# An antibody Fv against a bacterial ArsR-type protein

The target is a bacterial HTH arsR-type domain-containing protein.

Target sequence: MADFKKTDFIKVSNCLKAIAHPIRIQIIEHLRKKEMNVTELIKATKVKQANLSQHLSQLRGKEIVNTRKEGNIVFYSLKKHEVTEIIDLMRKYVCKSK

Starting Fv, numbered sequentially along each chain: VH: QVQLQESGPGLVKPSQTLSLTCTVSAYDDSGIDYWNWIRQHPGKGLEWIGYIDYFEYIYYNPSLKSRVTISRDTSKNQFSLKLSSVTAADTAVYYCARALLLRRIDSWGQGTTLTVSS VL: DIQMTQSPSSLSASVGDRVTITCRASQNINNYLAWYQQKPGKVPKPLIYSASNLQSGVPSRFSGSGSGTDFTLTISSLQPEDVATYFCHQYYGYRHTFGAGTKLELK

Predicted starting complex, target first:
Amino acid sequence: MADFKKTDFIKVSNCLKAIAHPIRIQIIEHLRKKEMNVTELIKATKVKQANLSQHLSQLRGKEIVNTRKEGNIVFYSLKKHEVTEIIDLMRKYVCKSK
Amino acid sequence: QVQLQESGPGLVKPSQTLSLTCTVSAYDDSGIDYWNWIRQHPGKGLEWIGYIDYFEYIYYNPSLKSRVTISRDTSKNQFSLKLSSVTAADTAVYYCARALLLRRIDSWGQGTTLTVSS
Amino acid sequence: DIQMTQSPSSLSASVGDRVTITCRASQNINNYLAWYQQKPGKVPKPLIYSASNLQSGVPSRFSGSGSGTDFTLTISSLQPEDVATYFCHQYYGYRHTFGAGTKLELK
Repeated sequence: MADFKKTDFIKVSNCLKAIAHPIRIQIIEHLRKKEMNVTELIKATKVKQANLSQHLSQLRGKEIVNTRKEGNIVFYSLKKHEVTEIIDLMRKYVCKSK
Repeated sequence: QVQLQESGPGLVKPSQTLSLTCTVSAYDDSGIDYWNWIRQHPGKGLEWIGYIDYFEYIYYNPSLKSRVTISRDTSKNQFSLKLSSVTAADTAVYYCARALLLRRIDSWGQGTTLTVSS
Repeated sequence: DIQMTQSPSSLSASVGDRVTITCRASQNINNYLAWYQQKPGKVPKPLIYSASNLQSGVPSRFSGSGSGTDFTLTISSLQPEDVATYFCHQYYGYRHTFGAGTKLELK
């Protein structure tokens, strides 16, 4: 349908890199179920806050996740729900050991 | 072309649990499946109840979440809806439906009428 | 939750008329909107997906437009077989919401 331009190759590559990490995949998989604050994400991923913040920043930088504040608490949610289908297609067809 | 067929009792008494099954046939592997339940009240629009996907992630309409359970039996090519504590307000045509490609619906069952009556 | 406001609720038009039906989302849903046609006693039939993409087998007189919050279904020249109820459907994220429908009748 649409032509795939050179700038699109770079843009798509950078978006794939943003999700290409075990911790970031775990964050996405938790957030597809419900919105979570940082404390809940630490507990769910068992990743220390400083490390988790780096991964959340990468996801936020590509607008894969949203934030909202409730008082002093920051909640994360998925913005680009398409990433869950990308991960699922990888699990179903590409990474066959599933 | 995938085909979907609802089955269930047709009539349920108030306070009982509605139980419906959708049987999937002519399955074509076309991506990530989202197995939906949707209902349509008499003379009204459509209400999404929930879905279960290929990896068994489950999502419910918040207004129904406390009363609904969706499950899947892959060995029978079936998925099911249970809705507890029914009232006359649950009288509707119930559809099962498959969604693909970012959850858009591509195939509907024929629908089954469920009446809640004493 | 994402509310879909569909208008008009009913519409009468003559064969050959251009018909326009609208849906408005309570928040940005990008282009994750579909349109369905439902005839009495029948199941809904997909017409449009991703706001503007025509489903295979659907006549070219049907078109969709819009993004974000405002969406339009257009029938360029109404035919007698187009008498039906039309629904919009948002599928942004994991929750699905339908418009209340527009009942289209011939004059």

All structures and effects on binding here are a model's predictions, presumably reasonable but not measured.

## The heavy-chain loops

Q: Heavy Y54, in CDR-H2, rests against target K92. What does Y54G do?

A: Predicted affinity decreases sharply, and the mutant has no reliable pose. Glycine probably leaves the lysine's long hydrocarbon stem uncovered and loosens the loop.

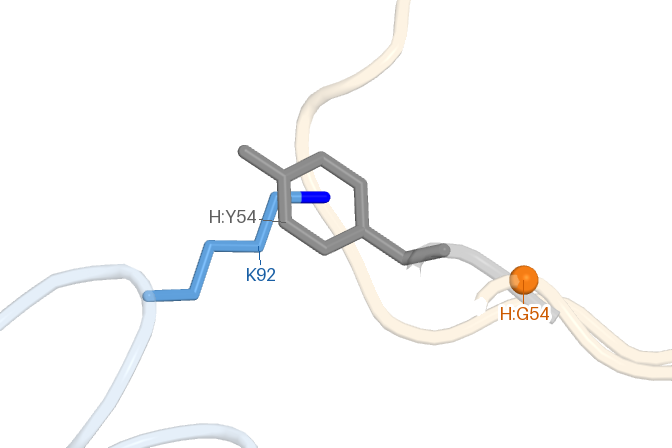
Heavy Y54G near target K92, with the old side chain gray, the new one orange and target residues blue. In every panel, a dashed line is a polar contact in that particular model; the text counts only contacts that most of the models share.

Q: In CDR-H3, heavy L102 lies against target E82 and E85, and its backbone hydrogen-bonds to E85. How does L102N fare?

A: It ranks lower, with an uncertain placement. Even glutamates have nonpolar stems, which leucine may cover better than a polar amide does.

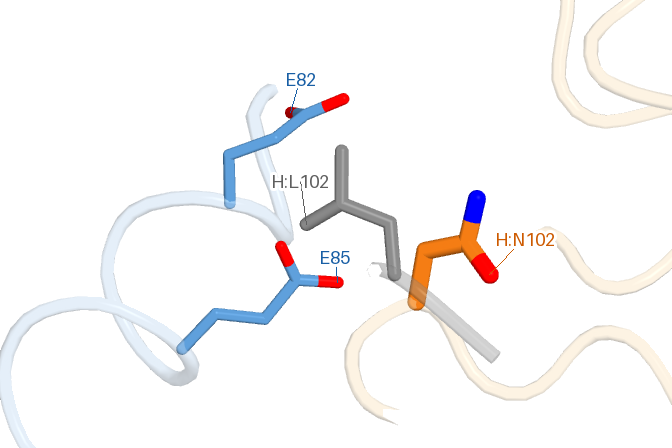
Heavy L102N beside target E82 and E85.

Q: What if heavy Y54, on target K92, is replaced by an aliphatic residue, as in Y54I?

A: Predicted binding is much weaker, and no dependable pose emerges. Taken with glycine, this suggests that hydrophobicity alone is insufficient and the flat aromatic ring matters.

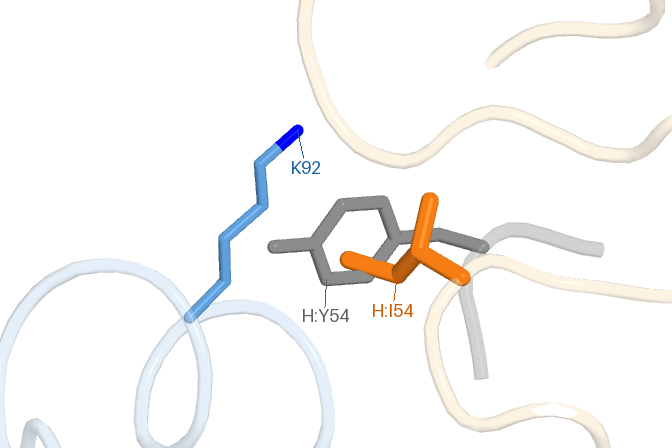
Heavy Y54I beside target K92.

Q: Heavy Y34, in CDR-H1, only grazes target E85. What follows from Y34E?

A: Predicted affinity decreases, and the model cannot settle on an arrangement. A new carboxylate near E85 would plausibly be repelled.

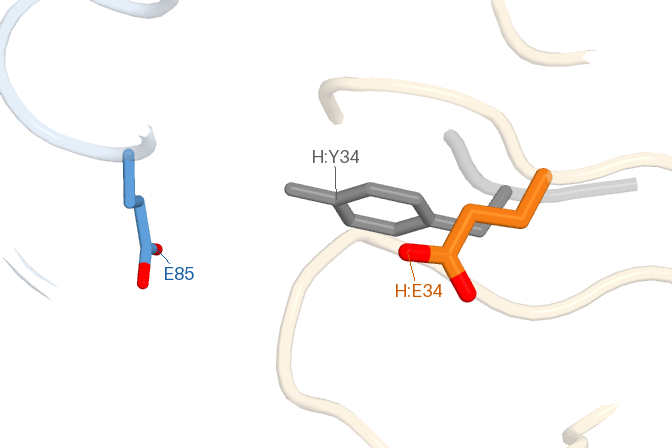
Heavy Y34E near target E85.

Q: Heavy R103, in CDR-H3, hydrogen-bonds to target T84 but sits near the like-charged target R32. What comes of R103N?

A: The mutant ranks lower and its pose is unclear. Arginine's reach and charge, on a helix rich in acidic residues, may outweigh the repulsion.

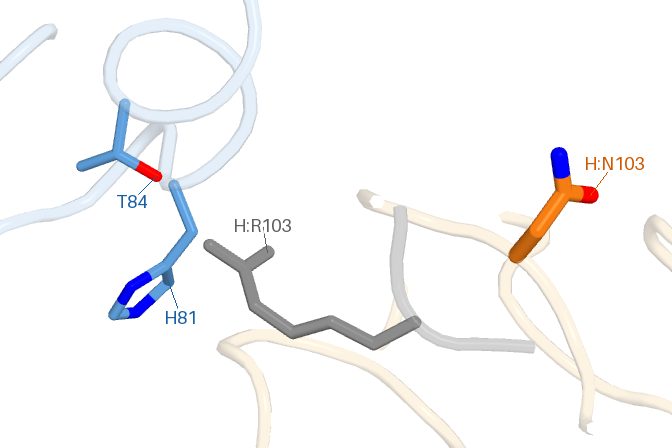
Heavy R103N laid onto the earlier design's pose, with target H81 and T84.

## Around target H81, K92 and Y93

Q: Light G93, in CDR-L3, makes only glancing contact with target H81. What happens with G93I?

A: Predicted binding is weaker, with no trustworthy pose. So faint a contact explains little, though a branched side chain might crowd or strain the loop.

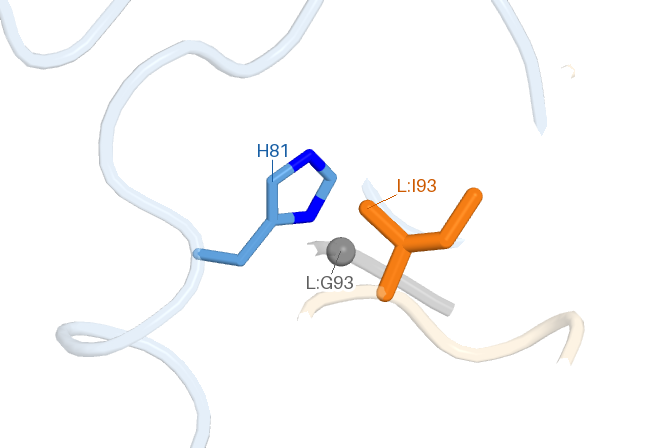
Light G93I near target H81.

Q: The backbone of heavy G31, in CDR-H1, hydrogen-bonds to target K92 and Y93. What is the effect of G31A?

A: It ranks lower, and its position on the target is uncertain. Even a methyl group may hinder the close approach or backbone shape those bonds require.

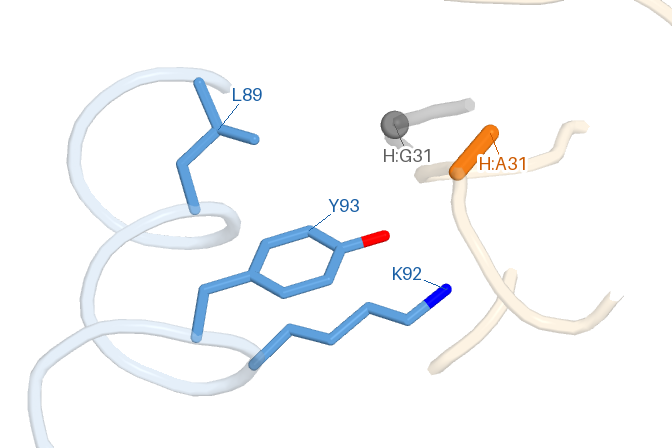
Heavy G31A with target L89, K92 and Y93.

Q: Heavy F55, in CDR-H2, lies across target D88, R91 and K92. How does F55L compare?

A: Predicted affinity decreases greatly, and no convincing pose is found. Leucine is hydrophobic too, but presumably lacks the broad face needed to span these side chains.

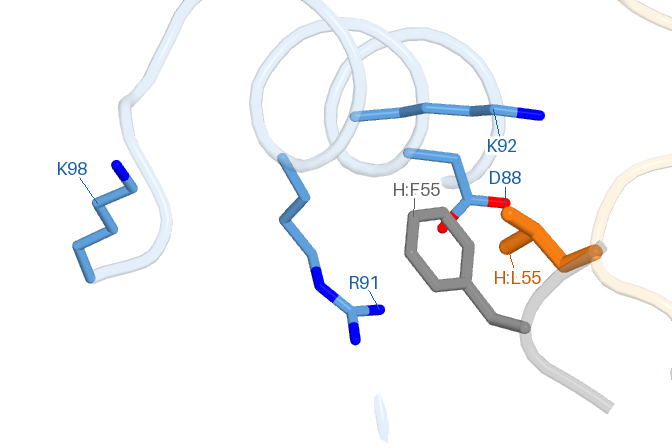
Heavy F55L with target D88, R91, K92 and K98.

Q: Heavy D29, in CDR-H1, forms a salt bridge with target K92, and both hydrogen-bonds to and leans on target Y93. What does D29E bring?

A: Predicted binding is weaker, and the docking is ambiguous. The charge is unchanged, so the extra methylene probably puts the carboxylate out of register.

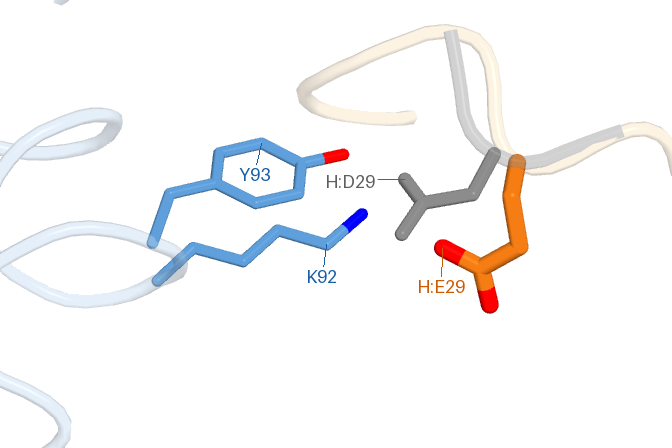
Heavy D29E beside target K92 and Y93.

## Around target R32 and E85

Q: Heavy D53, in CDR-H2, forms a salt bridge with target R32 while lying close to target D88. Where does D53S land?

A: It ranks higher and becomes the incumbent, displacing the starting design. Serine makes no consistent target contact. Relief from repulsion by D88, or from the cost of burying a charge, seems worth more than the salt bridge.

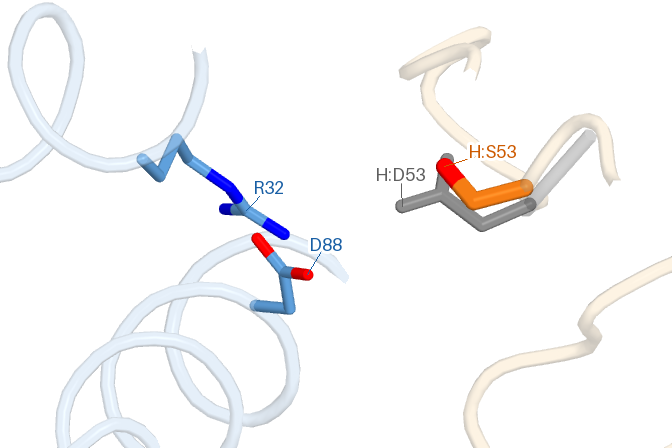
Heavy D53S with target R32 and D88.

Q: Heavy Y57, in CDR-H2, hydrogen-bonds to target E29 and rests on target R32 and K33. What about Y57W?

A: Predicted binding is far weaker than the incumbent's. Tryptophan still lies on R32 and K33, but the E29 bond disappears. Elsewhere, heavy Y34 loses a hydrogen bond it has formed with target E85, while light Y92 gains contact with target H81. The tyrosine hydroxyl probably matters, and the larger ring may also shift the interface.

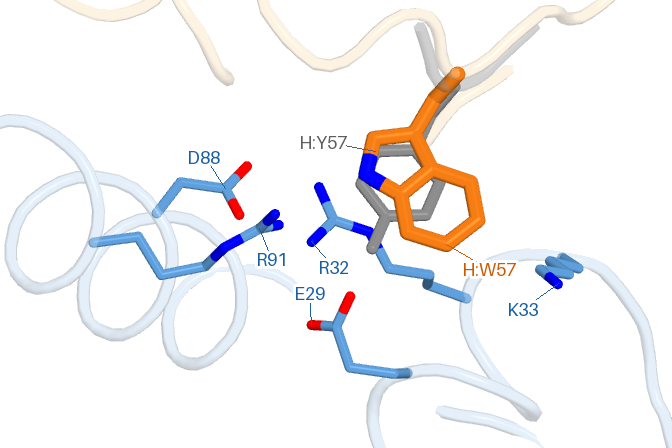
Heavy Y57W among target E29, R32, K33, D88 and R91.

Q: Heavy L101, in CDR-H3, just brushes target E85. How does L101H turn out?

A: Predicted affinity increases, and this mutant, which retains heavy S53, is the new incumbent. Histidine hydrogen-bonds to target T84 and settles against E85. Light Y92 also gains a bond to the backbone of target K79 and contact with target H81. A ring that both packs and hydrogen-bonds likely suits this polar patch better than leucine.

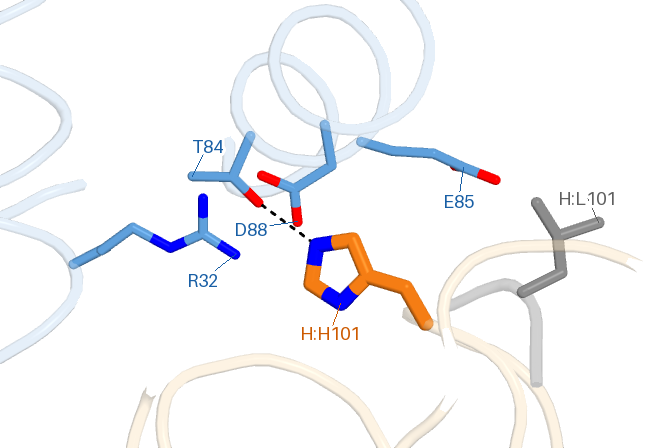
Heavy L101H with target R32, T84, E85 and D88, the old binder laid onto the new pose.

## The light-chain loops and CDR-H2

Q: Light Y94, in CDR-L3, sits against target R32 and H81 in the incumbent. What results from Y94Q?

A: The ranking is essentially unchanged, so tyrosine stays. Glutamine only skims target R32, L78, H81 and T84. These light touches may compensate, or the ring may contribute little.

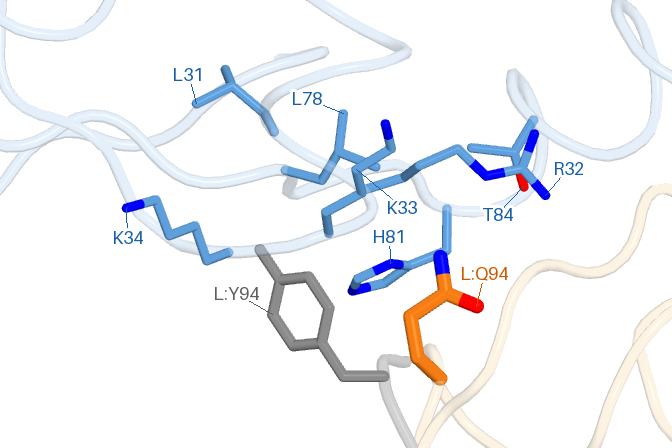
Light Y94Q among target L31, R32, K33, K34, L78, H81 and T84.

Q: Heavy F55 still covers target D88, R91 and K92. What does F55A do on this background?

A: It ranks far lower, without a well-defined pose. Alanine offers even less surface than leucine, which again points to a need for the ring.

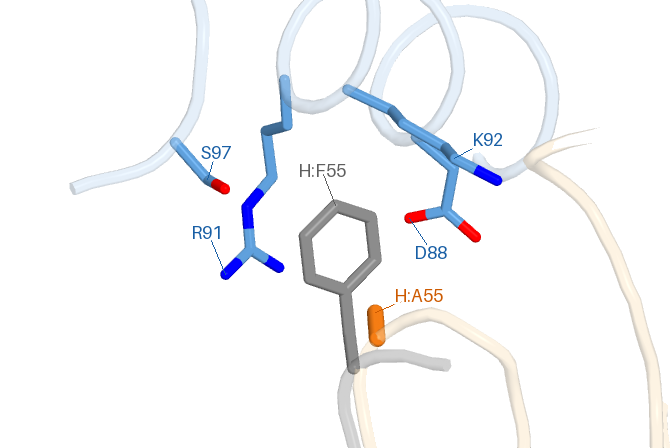
Heavy F55A laid onto the earlier design's pose, with target D88, R91, K92 and S97.

Q: Light Y32, in CDR-L1, lies against target E82 and hydrogen-bonds to it. How does Y32R rank?

A: Predicted affinity holds about level, and the incumbent stands. Arginine forms a salt bridge with E82, but light Y92 loses its bond to the backbone of target K79. The gains and losses may simply cancel.

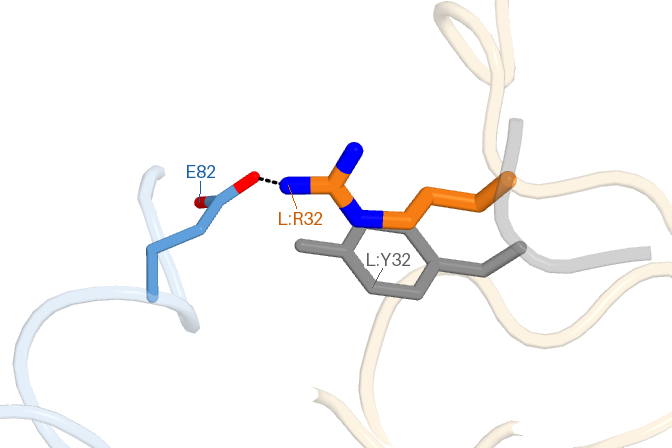
Light Y32R beside target E82.

Q: Heavy Y59, in CDR-H2, starts out on target R32 but in the incumbent only grazes target K33. What does Y59Q change?

A: Predicted binding is stronger, so the replacement joins heavy S53 and H101 in a new incumbent. Glutamine hydrogen-bonds to the backbone of K33, and light Y94 gains contact with target K33 and K34. The slimmer, flexible side chain probably reaches the backbone more easily and lets this edge close up.

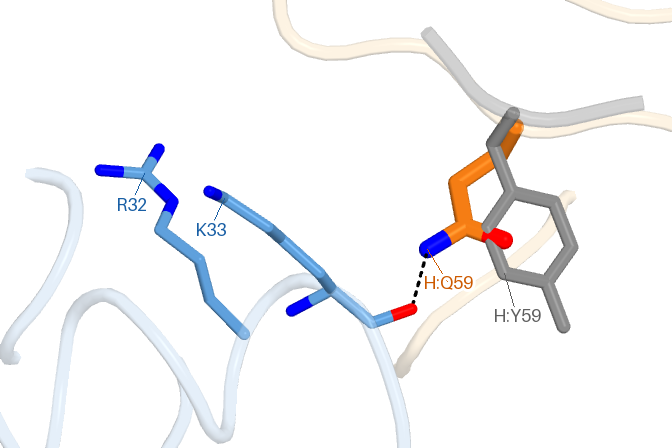
Heavy Y59Q with target R32 and K33.

Q: What happens when heavy F55, resting on target D88, R91 and K92, undergoes the replacement F55P?

A: Predicted affinity decreases steeply. Proline keeps only the R91 contact. Heavy D29 also stops leaning on target Y93, and light N30 loses a hydrogen bond to target E82. Proline may distort the loop, but loss of the aromatic face is the explanation it shares with leucine and alanine.

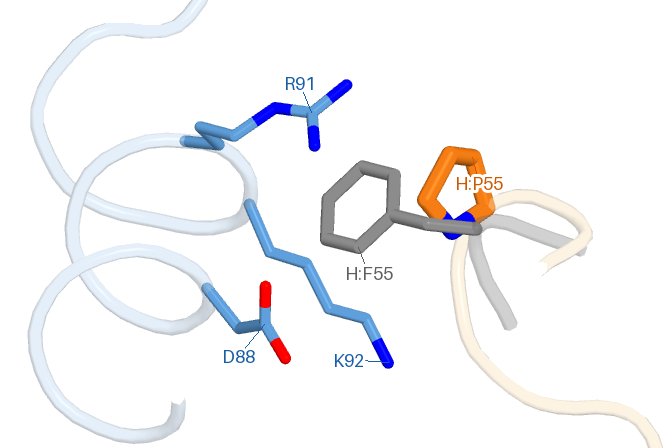
Heavy F55P with target D88, R91 and K92.

## The interface as a whole

The best design is heavy D53S/Y59Q/L101H, with the light chain unchanged. It ranks far higher than the start, and its predicted interface is moderately confident.

Its sequence: VH: QVQLQESGPGLVKPSQTLSLTCTVSAYDDSGIDYWNWIRQHPGKGLEWIGYISYFEYIQYNPSLKSRVTISRDTSKNQFSLKLSSVTAADTAVYYCARALHLRRIDSWGQGTTLTVSS VL: DIQMTQSPSSLSASVGDRVTITCRASQNINNYLAWYQQKPGKVPKPLIYSASNLQSGVPSRFSGSGSGTDFTLTISSLQPEDVATYFCHQYYGYRHTFGAGTKLELK

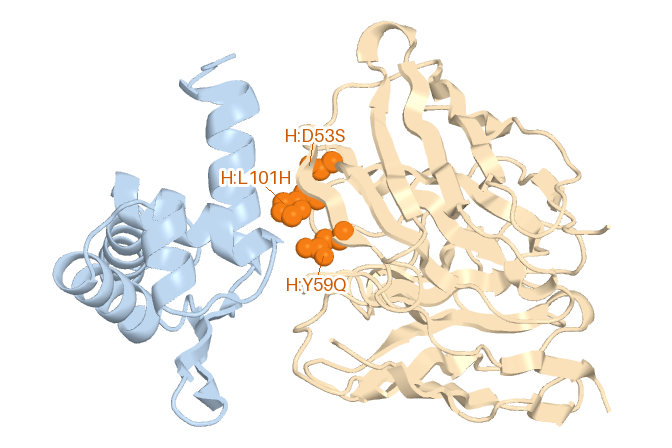
The whole final complex, with the target pale blue, the binder pale orange and side chains that differ from the start as orange spheres.

Against this highly charged surface, the predictions favor aromatic rings laid over long side chains. Heavy Y54 on target K92, F55 across target D88, R91 and K92, and Y57 on target R32 and K33 are the most sensitive positions tested, with Y57 also bonding to target E29. Near target K92 and Y93, the preference is for a short acid at heavy 29 and glycine at heavy 31.

Along target E82, T84 and E85, the predictions favor histidine at heavy 101, leucine at heavy 102 and arginine at heavy 103, which ends up in a salt bridge with E85. Glutamine at heavy 59 suits the backbone of target K33. The light chain is more permissive, accepting tyrosine or arginine at 32 and tyrosine or glutamine at 94.

The predictions argue against acids facing target E85 or D88, as at heavy 34 and 53, where tyrosine and serine respectively do better. They also disfavor added bulk at heavy 31, heavy 57 or light 93, and above all losing the rings at heavy 54 and 55.